# Mutating a nanobody against aspartate 1-decarboxylase

The target is aspartate 1-decarboxylase from Actinomycetota: MRRYVRAKIHGLRVTQSALRYHGSVGVDEELLKAADIDHFEQVDVVNLNTGDRWQTYAIPAGKGQFCLNGGSARLGCVGDECLIIVYGYSERFEGARVLMLGAENEVIDSFDYKDGVPGHKS

Starting nanobody, numbered sequentially along the chain: QVQLQESGGGLVQAGESLRLSCAASGGTSGLEAMGWFRQAPGKEREFVASISVRSGSTYAMDFVKGRFTISRDNSKNTLYLQMNSLKPEDTAVYYCAAIGIREVGGRFEVNLYWGQGTQVTVSS

All structures and binding outcomes here are predictions from a model, and none has been measured.

## Ala33Glu/Gly35Asp/Tyr59Phe/Leu112Ile

Computed binding falls sharply from the starting design, our first reference, and the model finds no convincing pose. In the reference, CDR1's Ala33 rests against target Ile59 and Gly35 grazes target Phe40. Binder Tyr59 contacts target Glu29 and Pro60, while binder Leu112 meets target Phe40 and Tyr57. Putting acids beside hydrophobic side chains is plausibly costly, though the mutations cannot be judged separately.

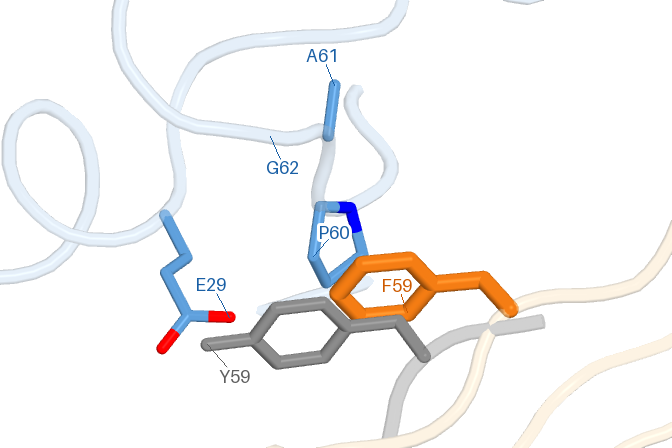
Tyr59Phe near target Glu29 and Pro60, with the old side chain gray, the new one orange and target residues blue. Each close-up shows one of several predicted models, with close polar atoms joined by dashes; the text counts only contacts that most of the models share.

## Met34Phe/Ser50Thr/Ile99Leu/Leu112Gln

This candidate is much less likely to bind, by the model, and cannot be placed reliably. All the replaced residues lie by target Phe40, Met34 only marginally, and CDR3's Ile99 and Leu112 also reach target Tyr57. Extra bulk and a polar glutamine may disrupt the fit around these rings.

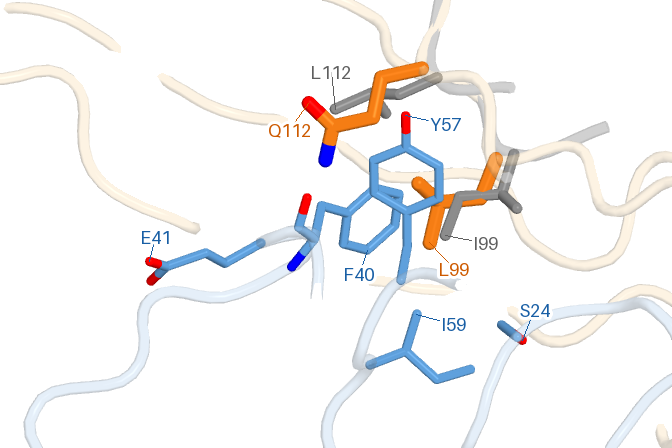
Ile99Leu/Leu112Gln overlaid on the reference pose, beside target Ser24, Phe40 and Tyr57.

## Ile99Leu/Asn111Ile

These CDR3 mutations are expected to reduce affinity. Leu99 keeps isoleucine's contacts with target Phe40 and Tyr57 but loses target Ser24. Binder position 111 only brushes target Tyr57 either way. Elsewhere, binder Val110 gains target Gly23 and binder Met61 leaves target His39. Since leucine and isoleucine are similarly hydrophobic, any cost at 99 probably comes from shape.

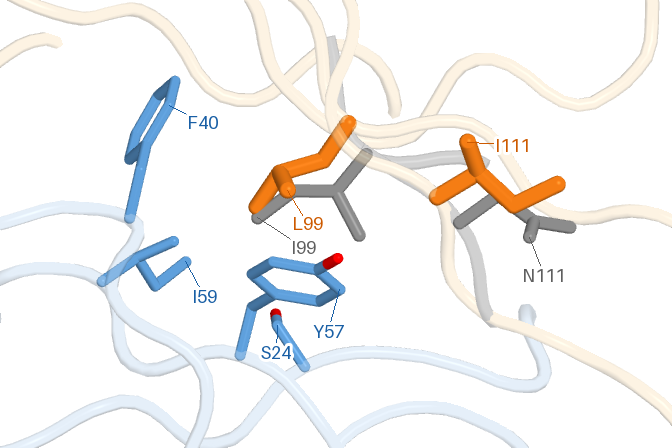
Ile99Leu/Asn111Ile with target Ser24, Phe40, Tyr57 and Ile59.

## Ala97Leu/Ile99Trp

Computed binding goes down steeply, with no dependable pose. Binder Ala97 and Ile99 already sit against target Phe40, and Ile99 also meets target Ser24 and Tyr57. Both replacements are larger, so crowding is a reasonable explanation.

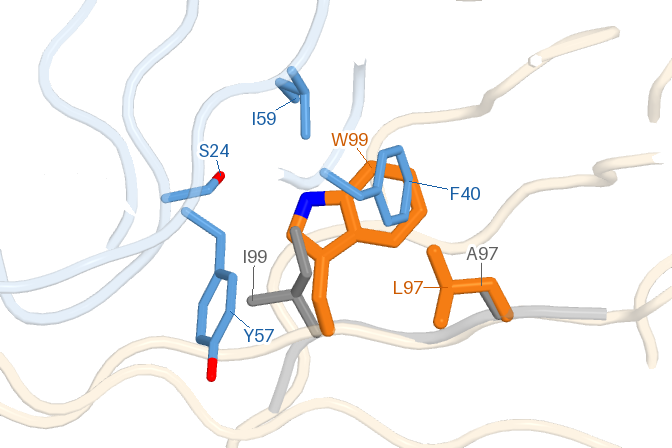
Ala97Leu/Ile99Trp superimposed on the reference pose, near target Phe40 and Tyr57.

## Tyr59Phe/Leu112Ile

The model makes this pair less likely to bind. In CDR2, Phe59 retains the contacts with target Glu29 and Pro60 despite lacking the hydroxyl. In CDR3, Ile112 holds target Phe40 but loses target Tyr57, perhaps because it branches closer to the backbone than leucine. A pose survives here, suggesting that the CDR1 acids added to the first candidate's trouble.

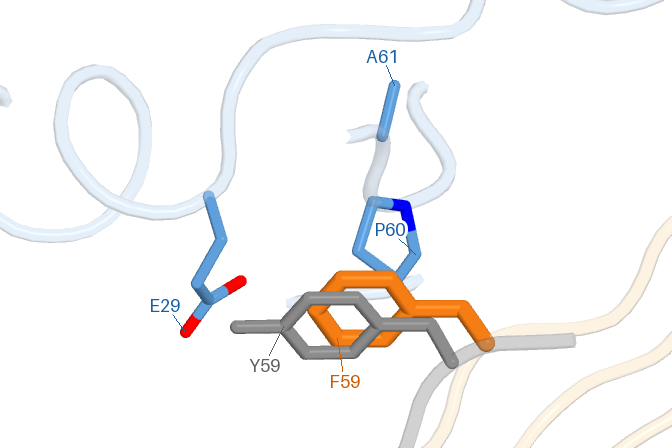
Tyr59Phe beside target Glu29, Pro60 and Ala61.

## Phe108Leu/Leu112Ile

A large reduction in affinity is expected, and the pose becomes uncertain. The candidate removes the CDR3 ring that lies against target His22 and reshapes the side chain touching target Phe40 and Tyr57. Ile112 still allowed a pose when paired with Phe59, which points toward the lost ring as an added cost.

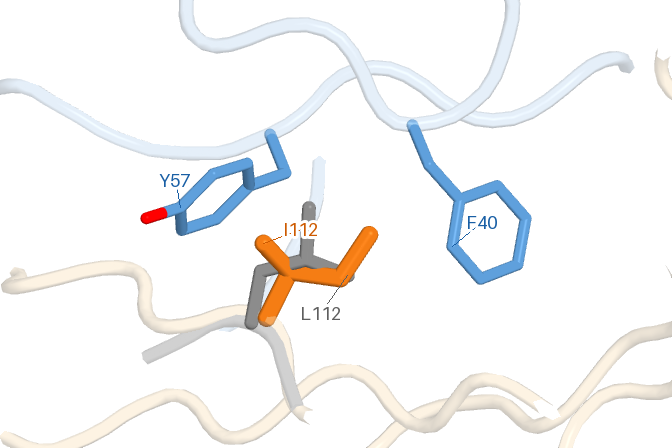
Leu112Ile placed on the reference pose, next to target Phe40 and Tyr57.

## Glu32Asp/Ile101Val

Computed binding goes up, and this candidate becomes the reference. Both side chains shorten by a carbon, and the nanobody shifts. CDR1's residue 32 moves from target Gly23 to His22, while CDR3's residue 101 leaves target His22 and Gly23 for Tyr57.

Binder Ala33 trades target Ile59 for Phe40, binder Phe108 gains target Trp54, and binder Val110 gains target Gln42. Binder Phe47 and Tyr59 lose target Pro60 and Glu29, respectively. The shorter pair may let the loops seat better, but neither mutation can take the credit alone.

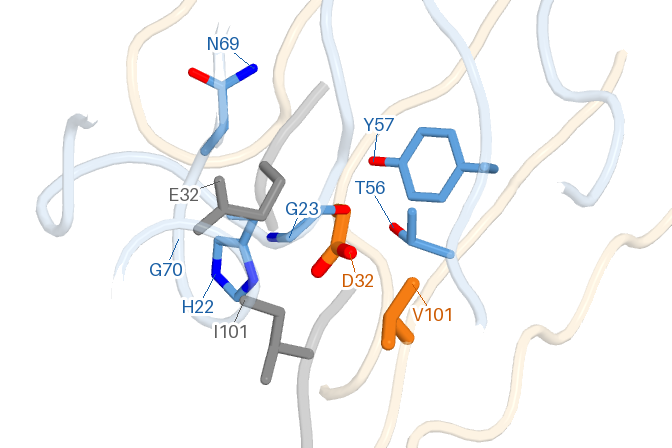
Glu32Asp/Ile101Val with target His22, Gly23, Thr56 and Tyr57.

## Arg54Leu/Ser57Asp

Computed binding is essentially unchanged, so the reference stays. CDR2's Arg54 packed against target His22 and hydrogen-bonded to it, whereas Leu54 has no lasting contact. Binder position 57 stays clear of the target as either residue, and binder Leu112 loses target Phe40. The contacts do not explain why these losses cost so little.

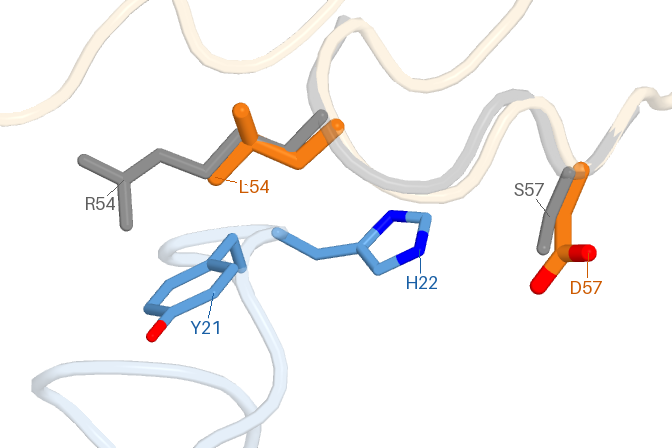
Arg54Leu/Ser57Asp near target Tyr21 and His22.

## Gly35Ile/Phe108Glu

By the model, binding is far less likely, and no trustworthy pose emerges. In the shifted reference, binder Phe108 lies against target Trp54 and the helical residues Gly71 and Leu75. A charged glutamate probably suits that nonpolar patch poorly. Isoleucine at binder position 35 also adds bulk close to target Phe40.

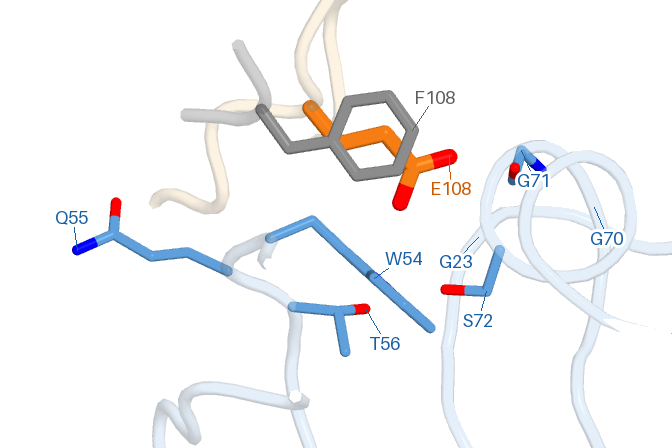
Phe108Glu overlaid on the reference pose, among target Trp54, Gly71 and Ser72.

## Ser52Asp/Arg54Leu/Ile99Pro/Val101Ala

This set is expected to reduce affinity. Binder position 52 remains out of contact. Leu54 lies against target Tyr21 and His22 without arginine's hydrogen bond. Pro99 still meets target Phe40 and Tyr57, Ala101 still meets target Tyr57, and binder Phe108 adds target Ser72. With so little contact lost, the cause is unclear, though smaller CDR3 side chains may cover the rings less fully.

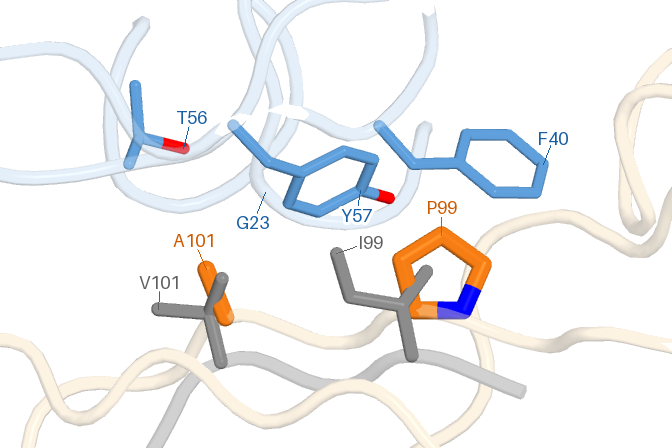
Ile99Pro/Val101Ala beside target Gly23, Phe40 and Tyr57.

## Met34Asp/Val101Trp

Computed binding drops heavily, and the model cannot settle on a pose. Tryptophan may be too large for the space binder Val101 fills against target Tyr57. Binder Met34 hardly reaches target Phe40, but this position usually points into a nanobody's core, where aspartate could disturb the fold.

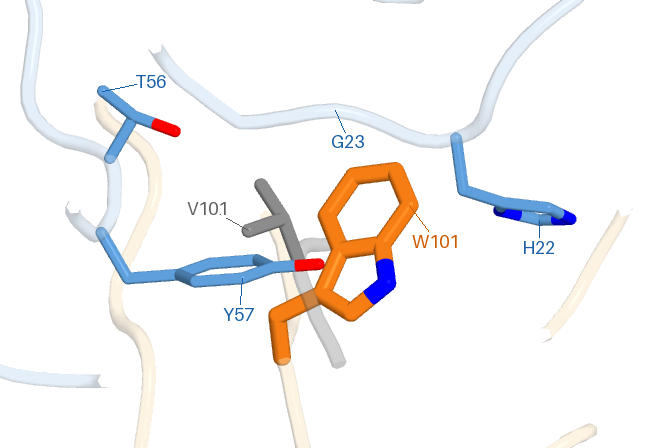
Val101Trp superimposed on the reference pose, near target His22, Gly23 and Tyr57.

## Ser55Leu/Leu112Ile

The pair is expected to reduce affinity greatly. Yet CDR2's Leu55 packs against target Tyr21, which serine only skimmed, Ile112 keeps target Phe40, and binder Ala33 gains target Tyr57. These contacts do not account for the drop. Every candidate carrying Ile112 has fallen behind, although always with other mutations present.

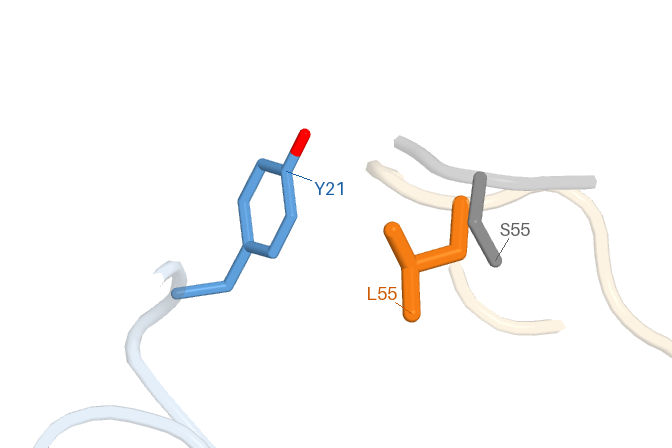
Ser55Leu next to target Tyr21.

## Ser52Phe/Ile99Val/Glu109Val/Asn111Ser

This candidate is more likely to bind, by the model, and takes over as the reference. CDR2's Phe52 reaches target Ile59, where serine had no stable contact. Val99 keeps target Phe40 and Tyr57 and, unlike leucine, preserves isoleucine's branching near the backbone. Binder Val101 gains target Gly23, while binder positions 109 and 111 stay off the interface. The new hydrophobic contact at 52 is a plausible contributor, but it is not tested alone.

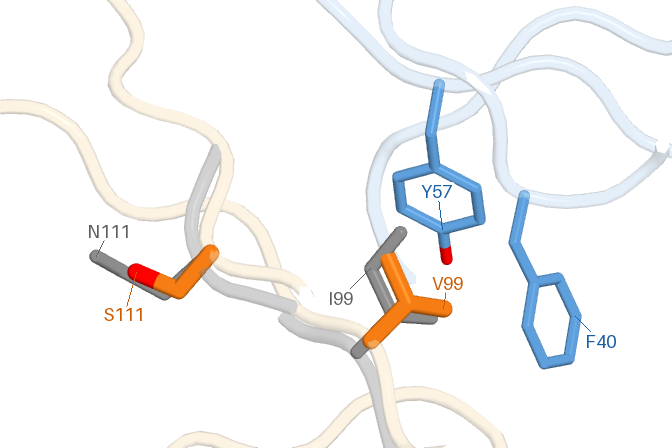
Ile99Val/Asn111Ser with target Phe40 and Tyr57.

## Met34Gln/Arg54Lys

Computed binding goes down. Lys54 keeps the positive charge but loses arginine's hydrogen bond and packing with target His22, and binder Val101 slips off target Gly23. Gln34, like methionine, only grazes target Phe40. Losing Arg54 cost little in the Arg54Leu/Ser57Asp candidate, so a polar residue at the normally buried position 34 may be part of the problem.

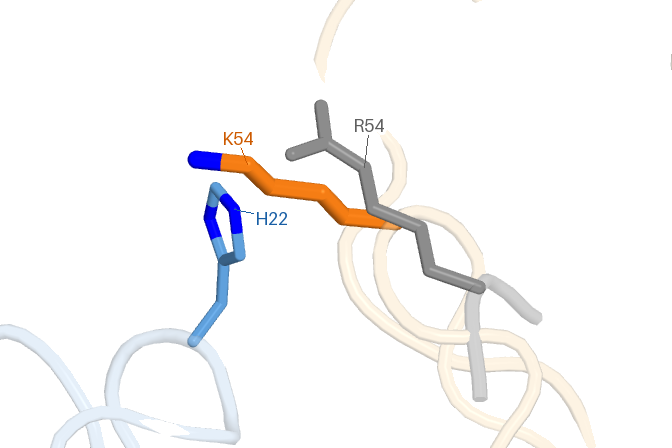
Arg54Lys beside target His22.

## Leu31Ile/Ser57Asp

These mutations are expected to enhance affinity, and both carry into the new reference. CDR1's position 31 makes no persistent contact before or after. CDR2's Asp57 now hydrogen-bonds to target Tyr21, which serine did not, and a carboxylate is a good hydrogen-bond acceptor. The same aspartate made no contact in the earlier Arg54Leu/Ser57Asp candidate, so any benefit seems to depend on its surroundings.

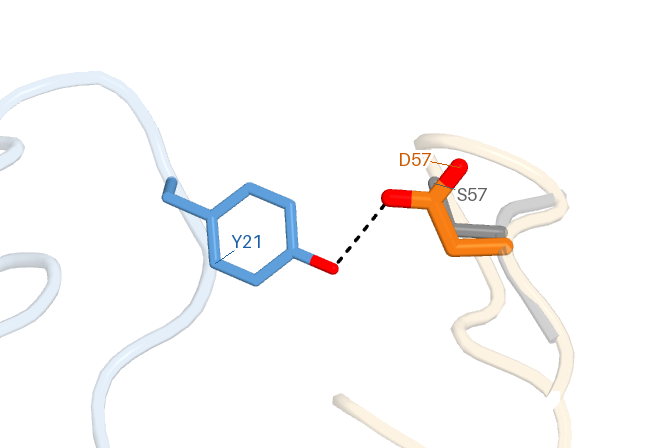
Ser57Asp with target Tyr21.

## Phe52Asp/Val53Leu/Arg54Leu/Val101Ala

The model finds binding much less likely. Binder Phe52 packs on target His22 and Ile59 in the reference, whereas Asp52 merely brushes target Tyr21 and His22. Binder position 53 stays at the fringe of target His22, and Leu54 spreads from target His22 onto Arg20 and Tyr21. Ala101 keeps target Tyr57 but loses Gly23, and binder Tyr59 leaves target His39. Leucine's wider contact apparently cannot offset the packing lost elsewhere.

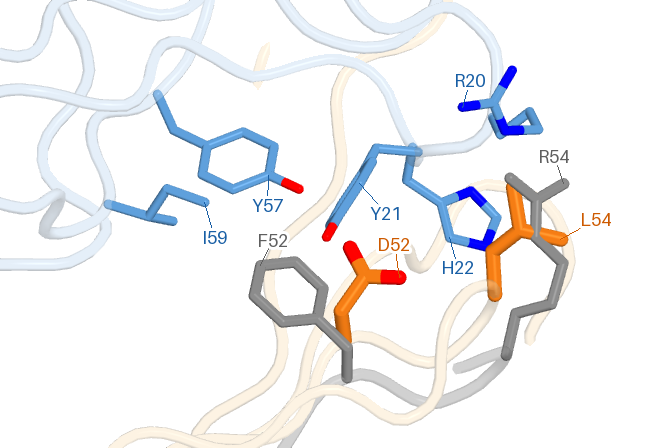
Phe52Asp/Arg54Leu among target Arg20, Tyr21, His22 and Ile59.

## Phe52Asp/Arg54Leu/Val101Ala/Arg107Gln

Computed binding goes down by a wide margin. Asp52 only skims target His22, Leu54 rests on target Tyr21 and His22, and Ala101 again loses target Gly23. Binder position 107 has no firm contact either way. Binder Phe37 gains target His39, while binder Phe108 loses target Leu75. The mutations shared with the previous candidate are the likely cause, and the missing ring at 52 is a natural suspect.

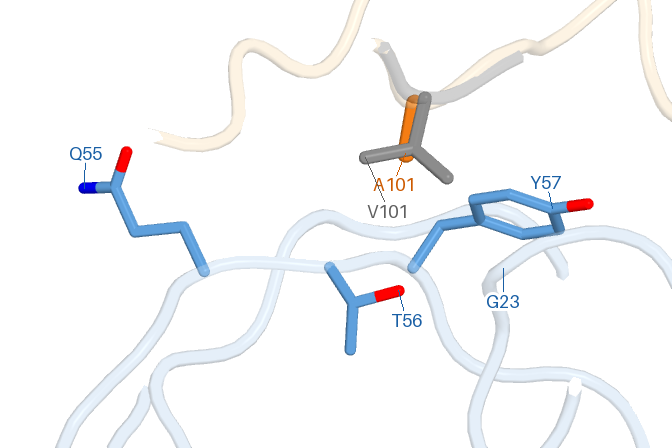
Val101Ala near target Gly23, Thr56 and Tyr57.

## Asp32Gly/Arg54Thr/Phe108Leu/Val110Ile

Affinity is expected to fall sharply, and no credible pose remains. Glycine removes binder Asp32's packing and hydrogen bonds with target His22 and Tyr57. Threonine shortens another side chain touching target His22, and leucine replaces the ring against target Trp54, Gly71 and Leu75. Isoleucine enlarges the residue beside target Gln42 and Thr56. Several anchors change together, so blame cannot be assigned.

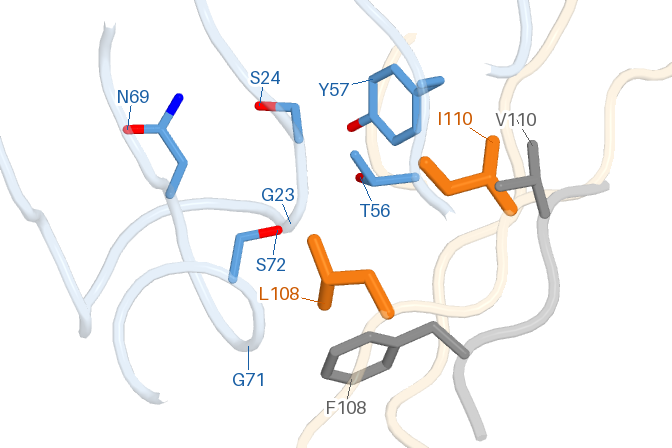
Phe108Leu/Val110Ile placed on the reference pose, near target Thr56, Tyr57, Gly71 and Ser72.

## What the predictions favor

The best design carries Leu31Ile/Glu32Asp/Ser52Phe/Ser57Asp/Ile99Val/Ile101Val/Glu109Val/Asn111Ser. The model is confident in its interface and rates it far more likely to bind than the start.

Final sequence: QVQLQESGGGLVQAGESLRLSCAASGGTSGIDAMGWFRQAPGKEREFVASIFVRSGDTYAMDFVKGRFTISRDNSKNTLYLQMNSLKPEDTAVYYCAAVGVREVGGRFVVSLYWGQGTQVTVSS

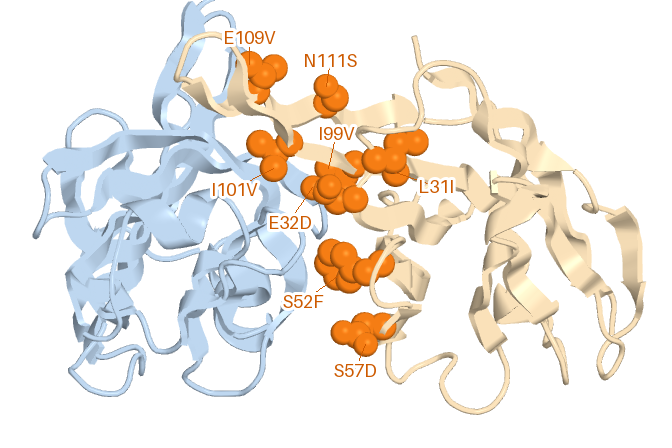
The final complex, with the target pale blue, the binder pale orange and side chains that differ from the start as orange spheres.

The predictions favor a close, mostly hydrophobic fit around target Phe40 and Tyr57. Binder Ala33, Phe37, Ser50, Ala97, Val99 and Leu112 surround the first ring, and compact valines at 99 and 101 meet the second. Aromatic side chains are favored farther out: binder Phe108 on target Trp54, Gly71 and Leu75, and binder Phe52 on target His22 and Ile59. Binder Phe47 and Tyr59 cover target His39, and binder Val110 meets target Gln42 and Thr56.

Polar contacts center on short acids, with binder Asp32 hydrogen-bonding to target His22 and Tyr57, and binder Asp57 to target Tyr21. Binder Arg54 also rests on target His22, though its importance is less clear. Framework Glu44 remains near the like-charged target Asp36, a possible repulsion that no candidate tests.

The predictions argue against adding bulk or charge around target Phe40, removing the binder's rings at 52 or 108, putting tryptophan or alanine at 101, and replacing binder Met34 or Leu112. Because every candidate combines mutations, these preferences are inferred from patterns and are not isolated effects.